Target, an SRPBCC family protein: MTQVEESVEVAVPVRAAYDQWTQFADFPRFMDGVERVEQIDATHTYWVTNISGVKREFAAEITEQIPDERIAWRSRSGPDQGGVVTFHRLDDTHTKVMLQLDHDPEGMVENVGDKLGFVTRKVRGDLERFREFIETRDGNATGAWRGEV

Starting design, a 94-residue minibinder: QNEDEEERELVMDFLWNVLREGLAGLGEDEMEELDEEDEEYLDEFEEIFEELLEKFLEKHPGVSEEAVEELRERFKEILERYKERFERVKARRQ

The two are predicted to dock like this:
């Protein structure tokens, strides 16, 4: 299992960044390959993805949720994957958002060396699109779950 | 018949993982910024795919030859589309 770790600095307060990440139905607006995310309950979501015409659906569970600090998840069906997003206050108006994605469940990267480096580029692109998305919303987040898991 | 569905899910999971690991970083936004290294990568990716497929089949010896052939054909169609898009982006930059 290999991790990709990328970060982006966003010009919003930490609460605004965190609250936006709890709006899972908005993920298609900034994550490439995600067609739809439905929140089933406080800890369960359902994902529909499409990468180059290859469509996969899976259920995911939020395994850790700490307001303004972190959200962790793991798939419970379909392709095995999971990740953690963390939020780091830089000042009252700036936040560093760091995404760690567990990938390579079949050991692909380890078997062919560094030839498979594009997941890093995807994660970086998604984070840049997230930055653009949240910085144009004036920090308005609604319906956020603020309980701990 | 249930074996066919299980085989299909297994093969599709593999393909999805290969695409995520090797091509997902070349989305529409990223494709507009491709360079010569990215072109060389696309030329090499079919060989990388075959290496990954070999490892997959070692772990899943029950996968039929028919499923492998369909998987190869689908992968090649997808890769061809990436290469065609890259060529179109190159042409627009001139």
């Amino acid at each position: 299992m290999t991790q990709v770790e990328e970060s982006v600095e966003v010009a919003v307060p930490v609460r605004a960044a965190y609250d936006q990440w709890t709006q899972f139905a908005d993920f298609p607006r900034f994550m490439d390959g995600v067609e739809r995310v439905e929140q089933i309950d406080a800890t369960h979501t359902y994902w529909v993805t499409n990468i180059s015409g290859v469509k996969r659906e899976f259920a995911a569970e939020i395994t850790e949720q700490i307001p303004d600090e972190r959200i962790a998840w793991r798939s419970r069906s379909g392709p095995d994957q999971g990740g953690v997003v963390t939020f780091h206050r830089l000042d009252d108006t700036h936040t560093k958002v760091m995404l760690q994605l567990d990938h390579d469940p079949e050991g692909m990267v380890e078997n062919v060396g560094d030839k498979l480096g594009f997941v890093t580029r995807k994660v970086r692109g998604d984070l840049e699109r997230f930055r653009e998305f949240i910085e144009t919303r004036d920090g308005n987040a609604t319906g956020a779950w603020r309980g701990e898991v | 018949q249930n074996e066919d569905e299980e085989e299909r899910e297994l093969v599709m999971d593999f393909l999805w993982n290969v695409l995520r690991e090797g091509l997902a970083g070349l989305g529409e936004d990223e494709m507009e910024e491709l360079d010569e290294e990215d072109e060389e990568y696309l030329d090499e990716f079919e060989e990388i795919f075959e290496e990954l497929l070999e490892k997959f089949l070692e772990k899943h010896p029950g996968v039929s030859e028919e499923a492998v052939e369909e998987l190869r054909e689908r992968f090649k169609e997808i890769l061809e589309r990436y290469k065609e898009r890259f060529e179109r982006v190159k042409a627009r930059r001139q």

The site has two main surfaces. Target strands present Thr49, Ile51, Val54 and Arg56 to the binder's first helix. A target loop and helix offer hydrophobic Met108, Val112, Leu116 and Phe118, followed by positively charged Arg121, Lys122 and Arg129. All structures and binding outcomes here are in silico predictions, not measurements. Each variant is compared with the parent sequence, the best design so far, and residues are the binder's unless marked as the target's.

With aspartate in place of both Asn17 and Glu30, and histidine in place of Tyr41, predicted engagement of the target wanes. Position 17 loses target Met108, and the shorter Asp30 keeps its salt bridge to target Arg129 but leaves target Arg121. His41 still meets target Phe118, so the lost packing elsewhere may be the cost.

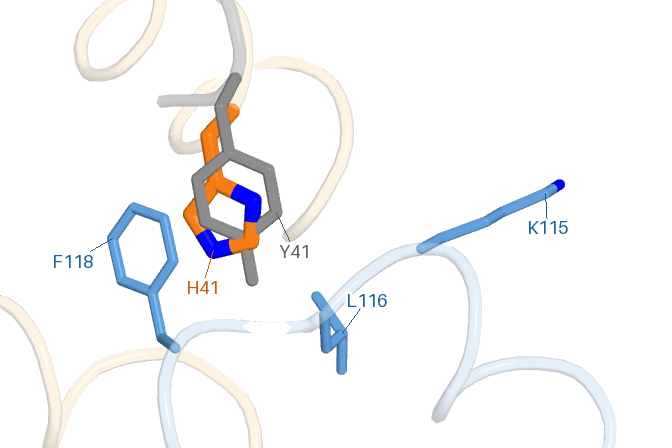
Histidine in place of Tyr41 near target Leu116 and Phe118, with the old side chain gray, the new one orange and target residues blue. These views use one predicted model apiece and draw its polar contacts as dashes; only those that persist from model to model count as bonds in the text.

Proline in place of Glu9, phenylalanine in place of Leu15 and leucine in place of Gly22 appear very detrimental to predicted binding. No reliable complex emerges. Proline removes the charge that paired with target Arg56 and may distort the first helix, where all three mutations lie.

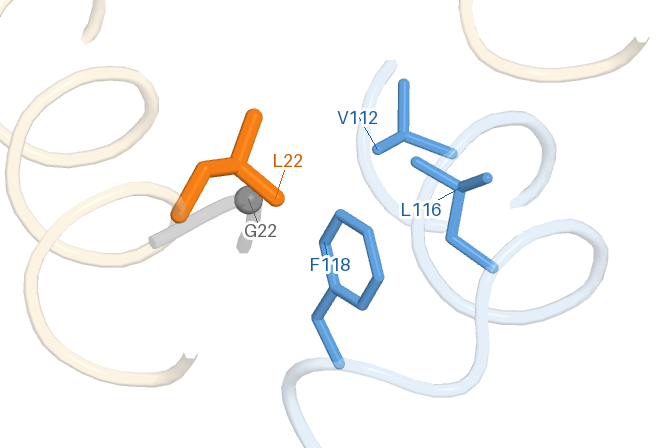
Leucine in place of Gly22, near target Val112, Leu116 and Phe118.

With lysine in place of Glu28 and glutamate in place of Lys59, the binder is predicted to bind far less tightly, and its position becomes uncertain. Lys59 donated a hydrogen bond to the backbone of target Glu106, whose side chain could repel a glutamate. Glu28 had no stable contact.

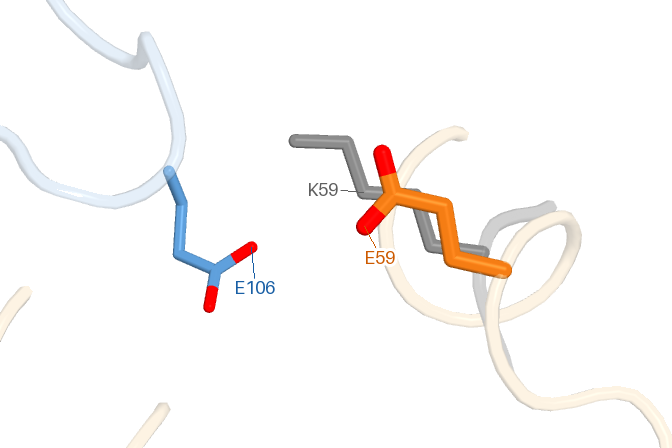
Glutamate in place of Lys59, laid onto the parent pose beside target Glu106.

The variant with glutamine in place of Glu30, asparagine in place of Asp38 and phenylalanine in place of Tyr41 is dropped, with much weaker predicted binding and no dependable pose. The two acids paired with target Arg129 and Arg121, respectively, and neutral amides cannot form those salt bridges.

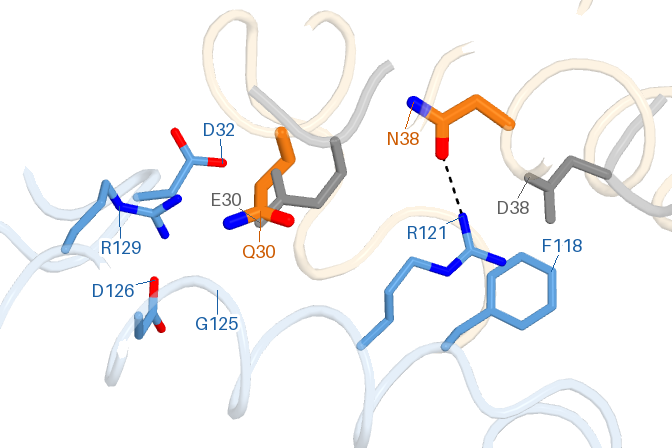
Glutamine in place of Glu30 and asparagine in place of Asp38, near target Arg121 and Arg129.

With tyrosine in place of both Gly25 and Arg74, and serine in place of Lys55, modelled engagement falls sharply. The pose is unresolved. Arg74 hydrogen-bonded to the backbone of target Gly53, and Lys55 lay against target Asn111. A ring may also fit poorly into the loop at position 25.

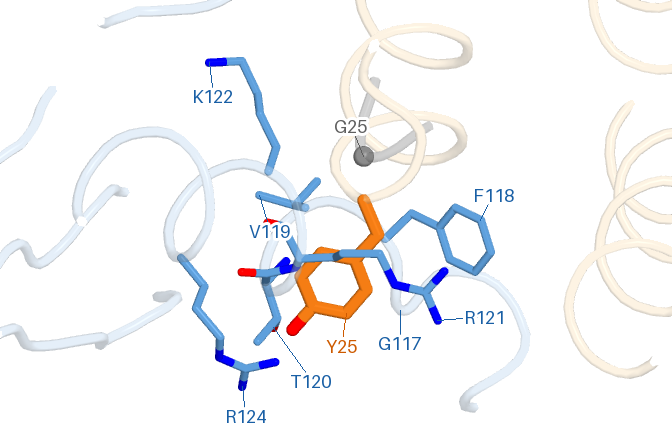
Tyrosine in place of Gly25, laid onto the parent pose near target Phe118, Arg121 and Lys122.

Serine in place of Asp13, leucine in place of Asp38 and alanine in place of Leu52 appear highly damaging to computed binding. The binder cannot be placed reliably. It gives up the acidic partners of target Arg56 and Arg121, and most of a side chain that covered target Met108, Val112 and Leu116.

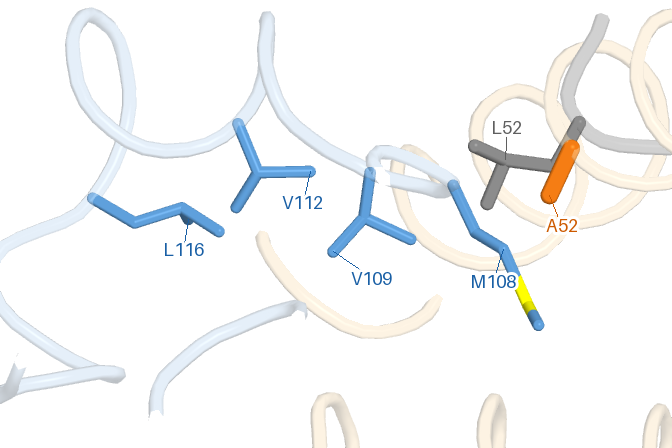
Alanine in place of Leu52, near target Met108, Val112 and Leu116.

With tryptophan in place of Gly25, asparagine in place of Gly27 and leucine in place of Lys55, the binder is expected to hold far less tightly. Both glycines only grazed the target, and the new contacts are uncertain. Bulk at position 25 is again a suspect, but so is the repeated loss of Lys55.

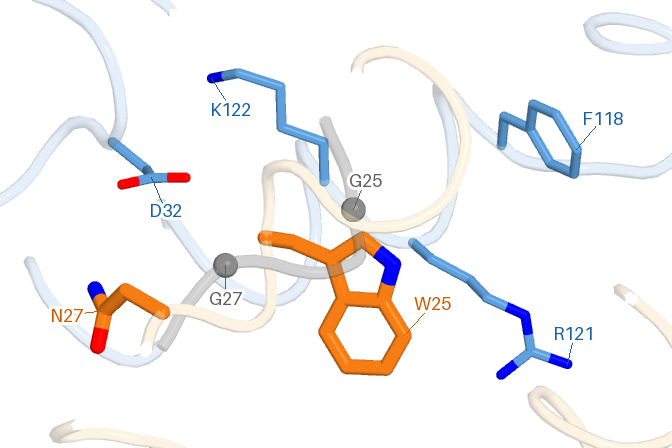
Tryptophan in place of Gly25 and asparagine in place of Gly27, near target Asp32, Phe118 and Lys122.

The variant with lysine in place of Asp13, aspartate in place of Asn17 and alanine in place of Glu21 is discarded, as predicted binding is far worse. No clear pose results. Lys13 would face target Arg56 with a like charge, and alanine cannot keep Glu21's hydrogen bond to target His103.

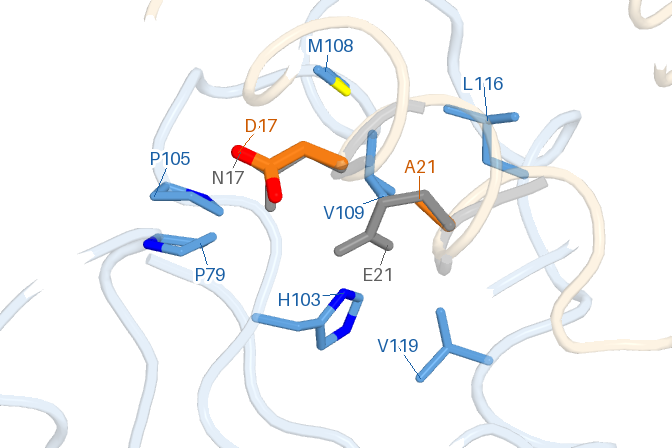
Alanine in place of Glu21 and aspartate in place of Asn17, laid onto the parent pose near target His103 and Met108.

With tyrosine in place of Trp16 and tryptophan in place of Arg20, predicted engagement intensifies. On the first helix, Tyr16 preserves the hydrogen bond to target Thr49 and lies across target Ile51, Val54, Lys55 and Arg56. Trp20 gives up a hydrogen bond to target Gln81 but spans from target Ile51 to Val119 and Lys122. A broad ring linking the two surfaces plausibly helps, although neither mutation is tested alone. This variant replaces the starting design as the parent sequence.

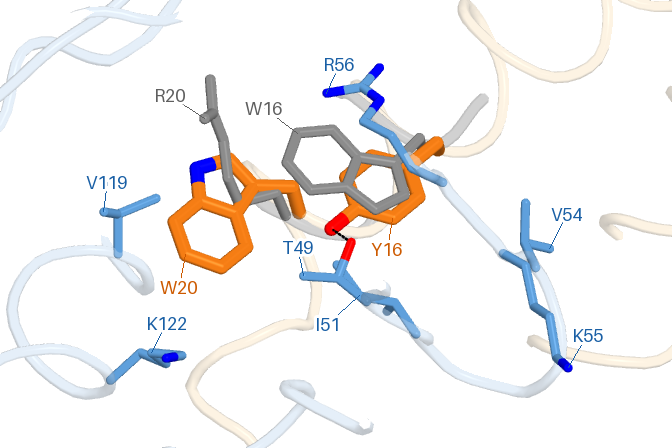
Tyrosine in place of Trp16 and tryptophan in place of Arg20, near target Thr49, Ile51, Val119 and Lys122.

Valine in place of Asp13, tyrosine in place of Leu19 and glutamine in place of Ala24 appear strongly detrimental to modelled binding, leaving no trustworthy pose. Valine cannot pair with target Arg56, and the larger side chains may crowd target Val54 and Lys122, where Leu19 and Ala24 rested.

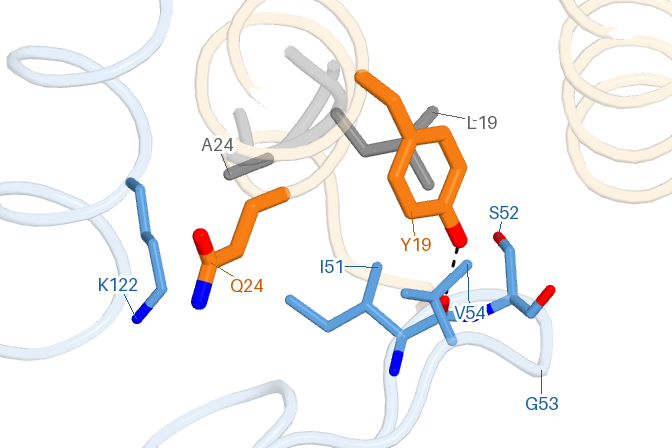
Tyrosine in place of Leu19 and glutamine in place of Ala24, near target Val54 and Lys122.

With aspartate in place of Glu30 and histidine in place of Tyr41, the binder is predicted to bind much less tightly. Asp30 again holds target Arg129 but loses target Arg121, while His41 keeps target Leu116 and loses target Phe118. The pair is thus costly even with Asn17 intact, perhaps because both side chains have less reach.

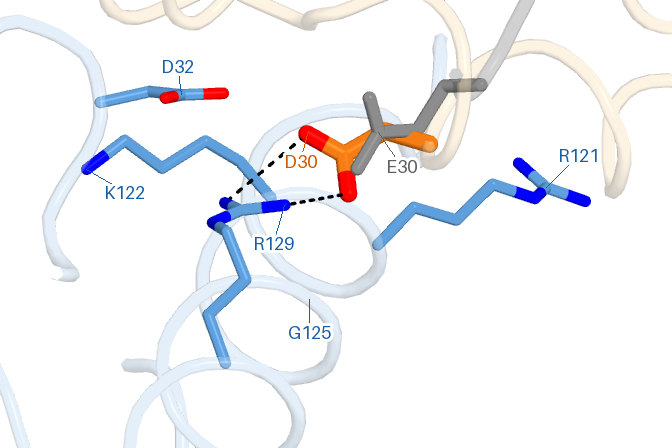
Aspartate in place of Glu30, near target Asp32, Arg121 and Arg129.

The variant with phenylalanine in place of Leu15, glutamine in place of Ala24 and asparagine in place of Asp38 is set aside, with far poorer computed binding and an uncertain pose. It removes the charge facing target Arg121 and adds bulk where smaller residues met target Val54 and Lys122. Any of these could contribute.

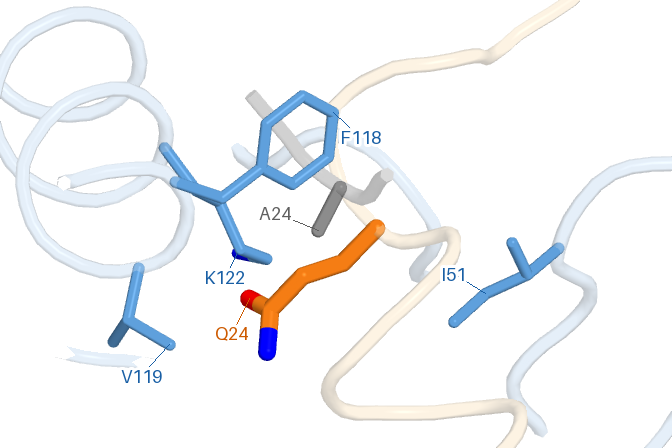
Glutamine in place of Ala24, near target Phe118, Val119 and Lys122.

With leucine in place of Asn17 and aspartate in place of Tyr41, predicted engagement weakens. Leu17 trades a hydrogen bond to target Arg56 for packing that includes target Met108 and Val109. Asp41 loses target Phe118 and sets a charge against target Leu116, probably a poor match for that hydrophobic patch.

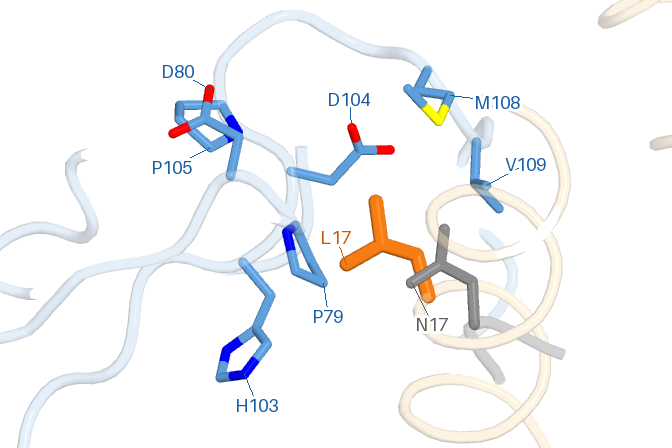
Leucine in place of Asn17, near target Pro79, Met108 and Val109.

Serine in place of Asn17 and phenylalanine in place of Glu21 appear largely inconsequential for predicted binding. Hydrogen bonds to target Arg56, His103 and Asp104 give way to packing against target Thr2, His103 and Pro105. That packing, with relief from repulsion by target Asp104, may offset the loss. The parent sequence stays.

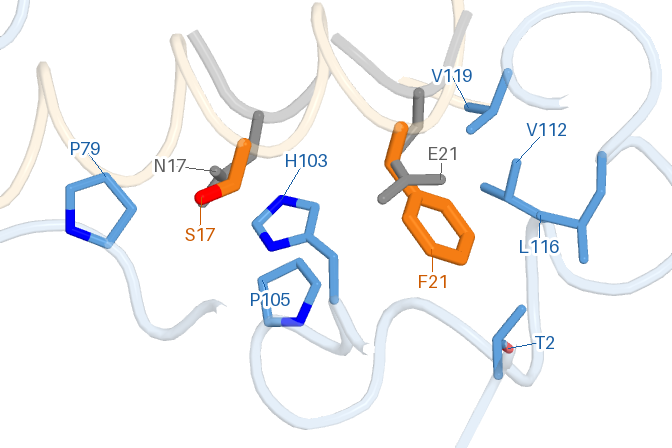
Phenylalanine in place of Glu21 and serine in place of Asn17, near target Thr2, His103 and Pro105.

With methionine in place of Ile48 and glutamine in place of Arg74, the binder is expected to bind less tightly. Met48 makes fuller contact with target Val112, but Gln74, on the fourth helix, loses the hydrogen bond to the backbone of target Gly53. Arginine's reach may matter more than the added packing.

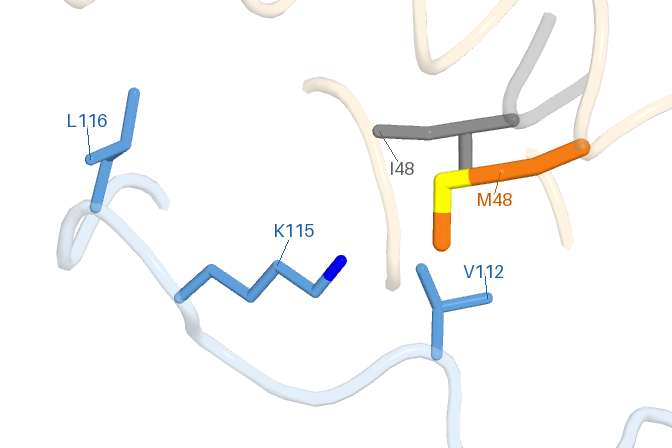
Methionine in place of Ile48, near target Val112 and Leu116.

The variant with isoleucine in place of Tyr16, glutamate in place of Leu19 and histidine in place of Lys59 is dropped, with far worse modelled binding and no settled pose. Isoleucine lacks a hydroxyl for target Thr49, and glutamate would bring charge to nonpolar target Val54. Lys59 only brushed target Glu106.

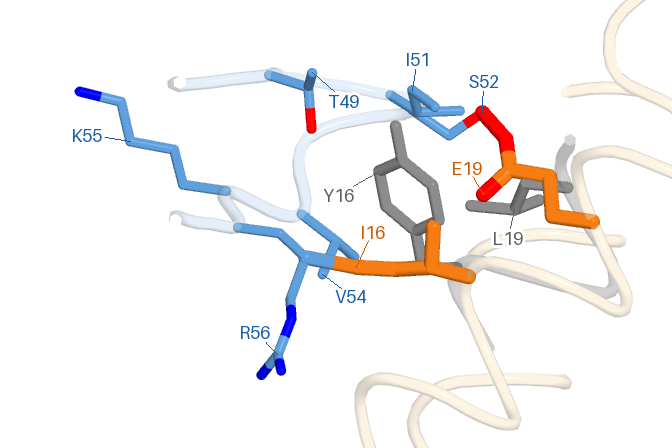
Isoleucine in place of Tyr16 and glutamate in place of Leu19, near target Thr49, Ile51 and Val54.

With leucine in place of both Val18 and Ile78, and phenylalanine in place of Tyr41, computed engagement declines steeply. Leu18 gains target Val109, Phe41 adds target Val112, and position 78 shifts from target Ser52 to Gly53. These contacts do not explain the decline, though Tyr16 and Asn17 also lose their hydrogen bonds to the target strands.

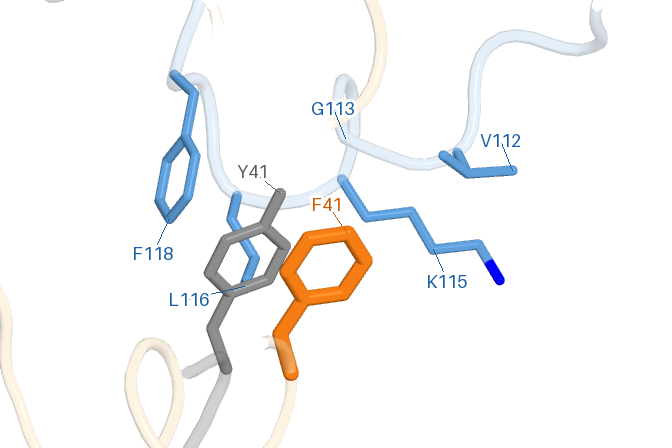
Phenylalanine in place of Tyr41, near target Val112, Leu116 and Phe118.

Leucine in place of Val11, threonine in place of Gly27 and tryptophan in place of Phe86 appear beneficial to predicted binding, and all are kept. Of the three, only Thr27 steadily touches the target, resting on target Asp32, which glycine merely skimmed. Nearby, the Gly25 backbone gains a hydrogen bond to target Lys122, and Leu26 meets target Arg121. The loop may be better seated, though the other two mutations could act through the binder's fold.

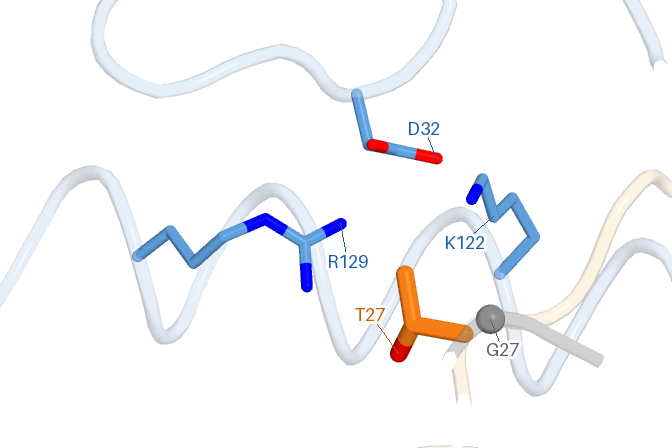
Threonine in place of Gly27, near target Asp32, Lys122 and Arg129.

The best design overall carries Leu11, Tyr16, Trp20, Thr27 and Trp86, and is predicted to bind far better than the start: QNEDEEERELLMDFLYNVLWEGLAGLTEDEMEELDEEDEEYLDEFEEIFEELLEKFLEKHPGVSEEAVEELRERFKEILERYKERWERVKARRQ

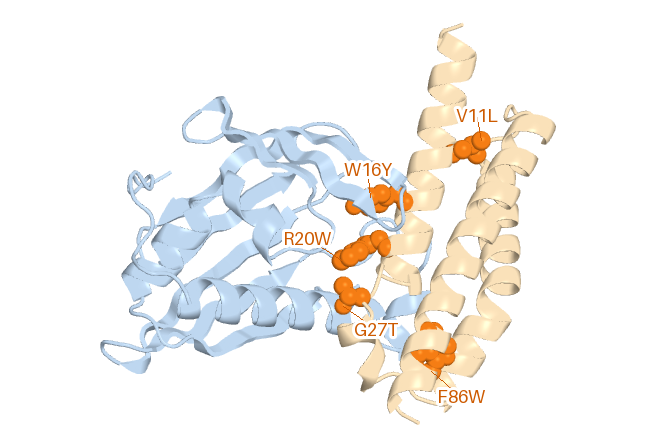
The final complex, with the target pale blue, the binder pale orange and side chains that differ from the start as orange spheres.

The predictions favor a first helix with a hydrogen-bonding aromatic at position 16 for target Thr49, a broad ring at 20 between target Ile51 and Val119, and leucines at 15 and 19 against target Val54. They favor acids at 13, 30 and 38, facing target Arg56, Arg129 and Arg121, respectively. Tyr41 and Leu52 cover the target's hydrophobic patch, Arg74 reaches the backbone of target Gly53, and the loop does best with small residues at 24 and 25 and threonine at 27. Because mutations come in groups, the warnings are inferences: avoid neutralizing those three acids, shortening Glu30, replacing Tyr41 or Arg74, adding bulk at 24 or 25, and putting charge against the target's nonpolar surfaces.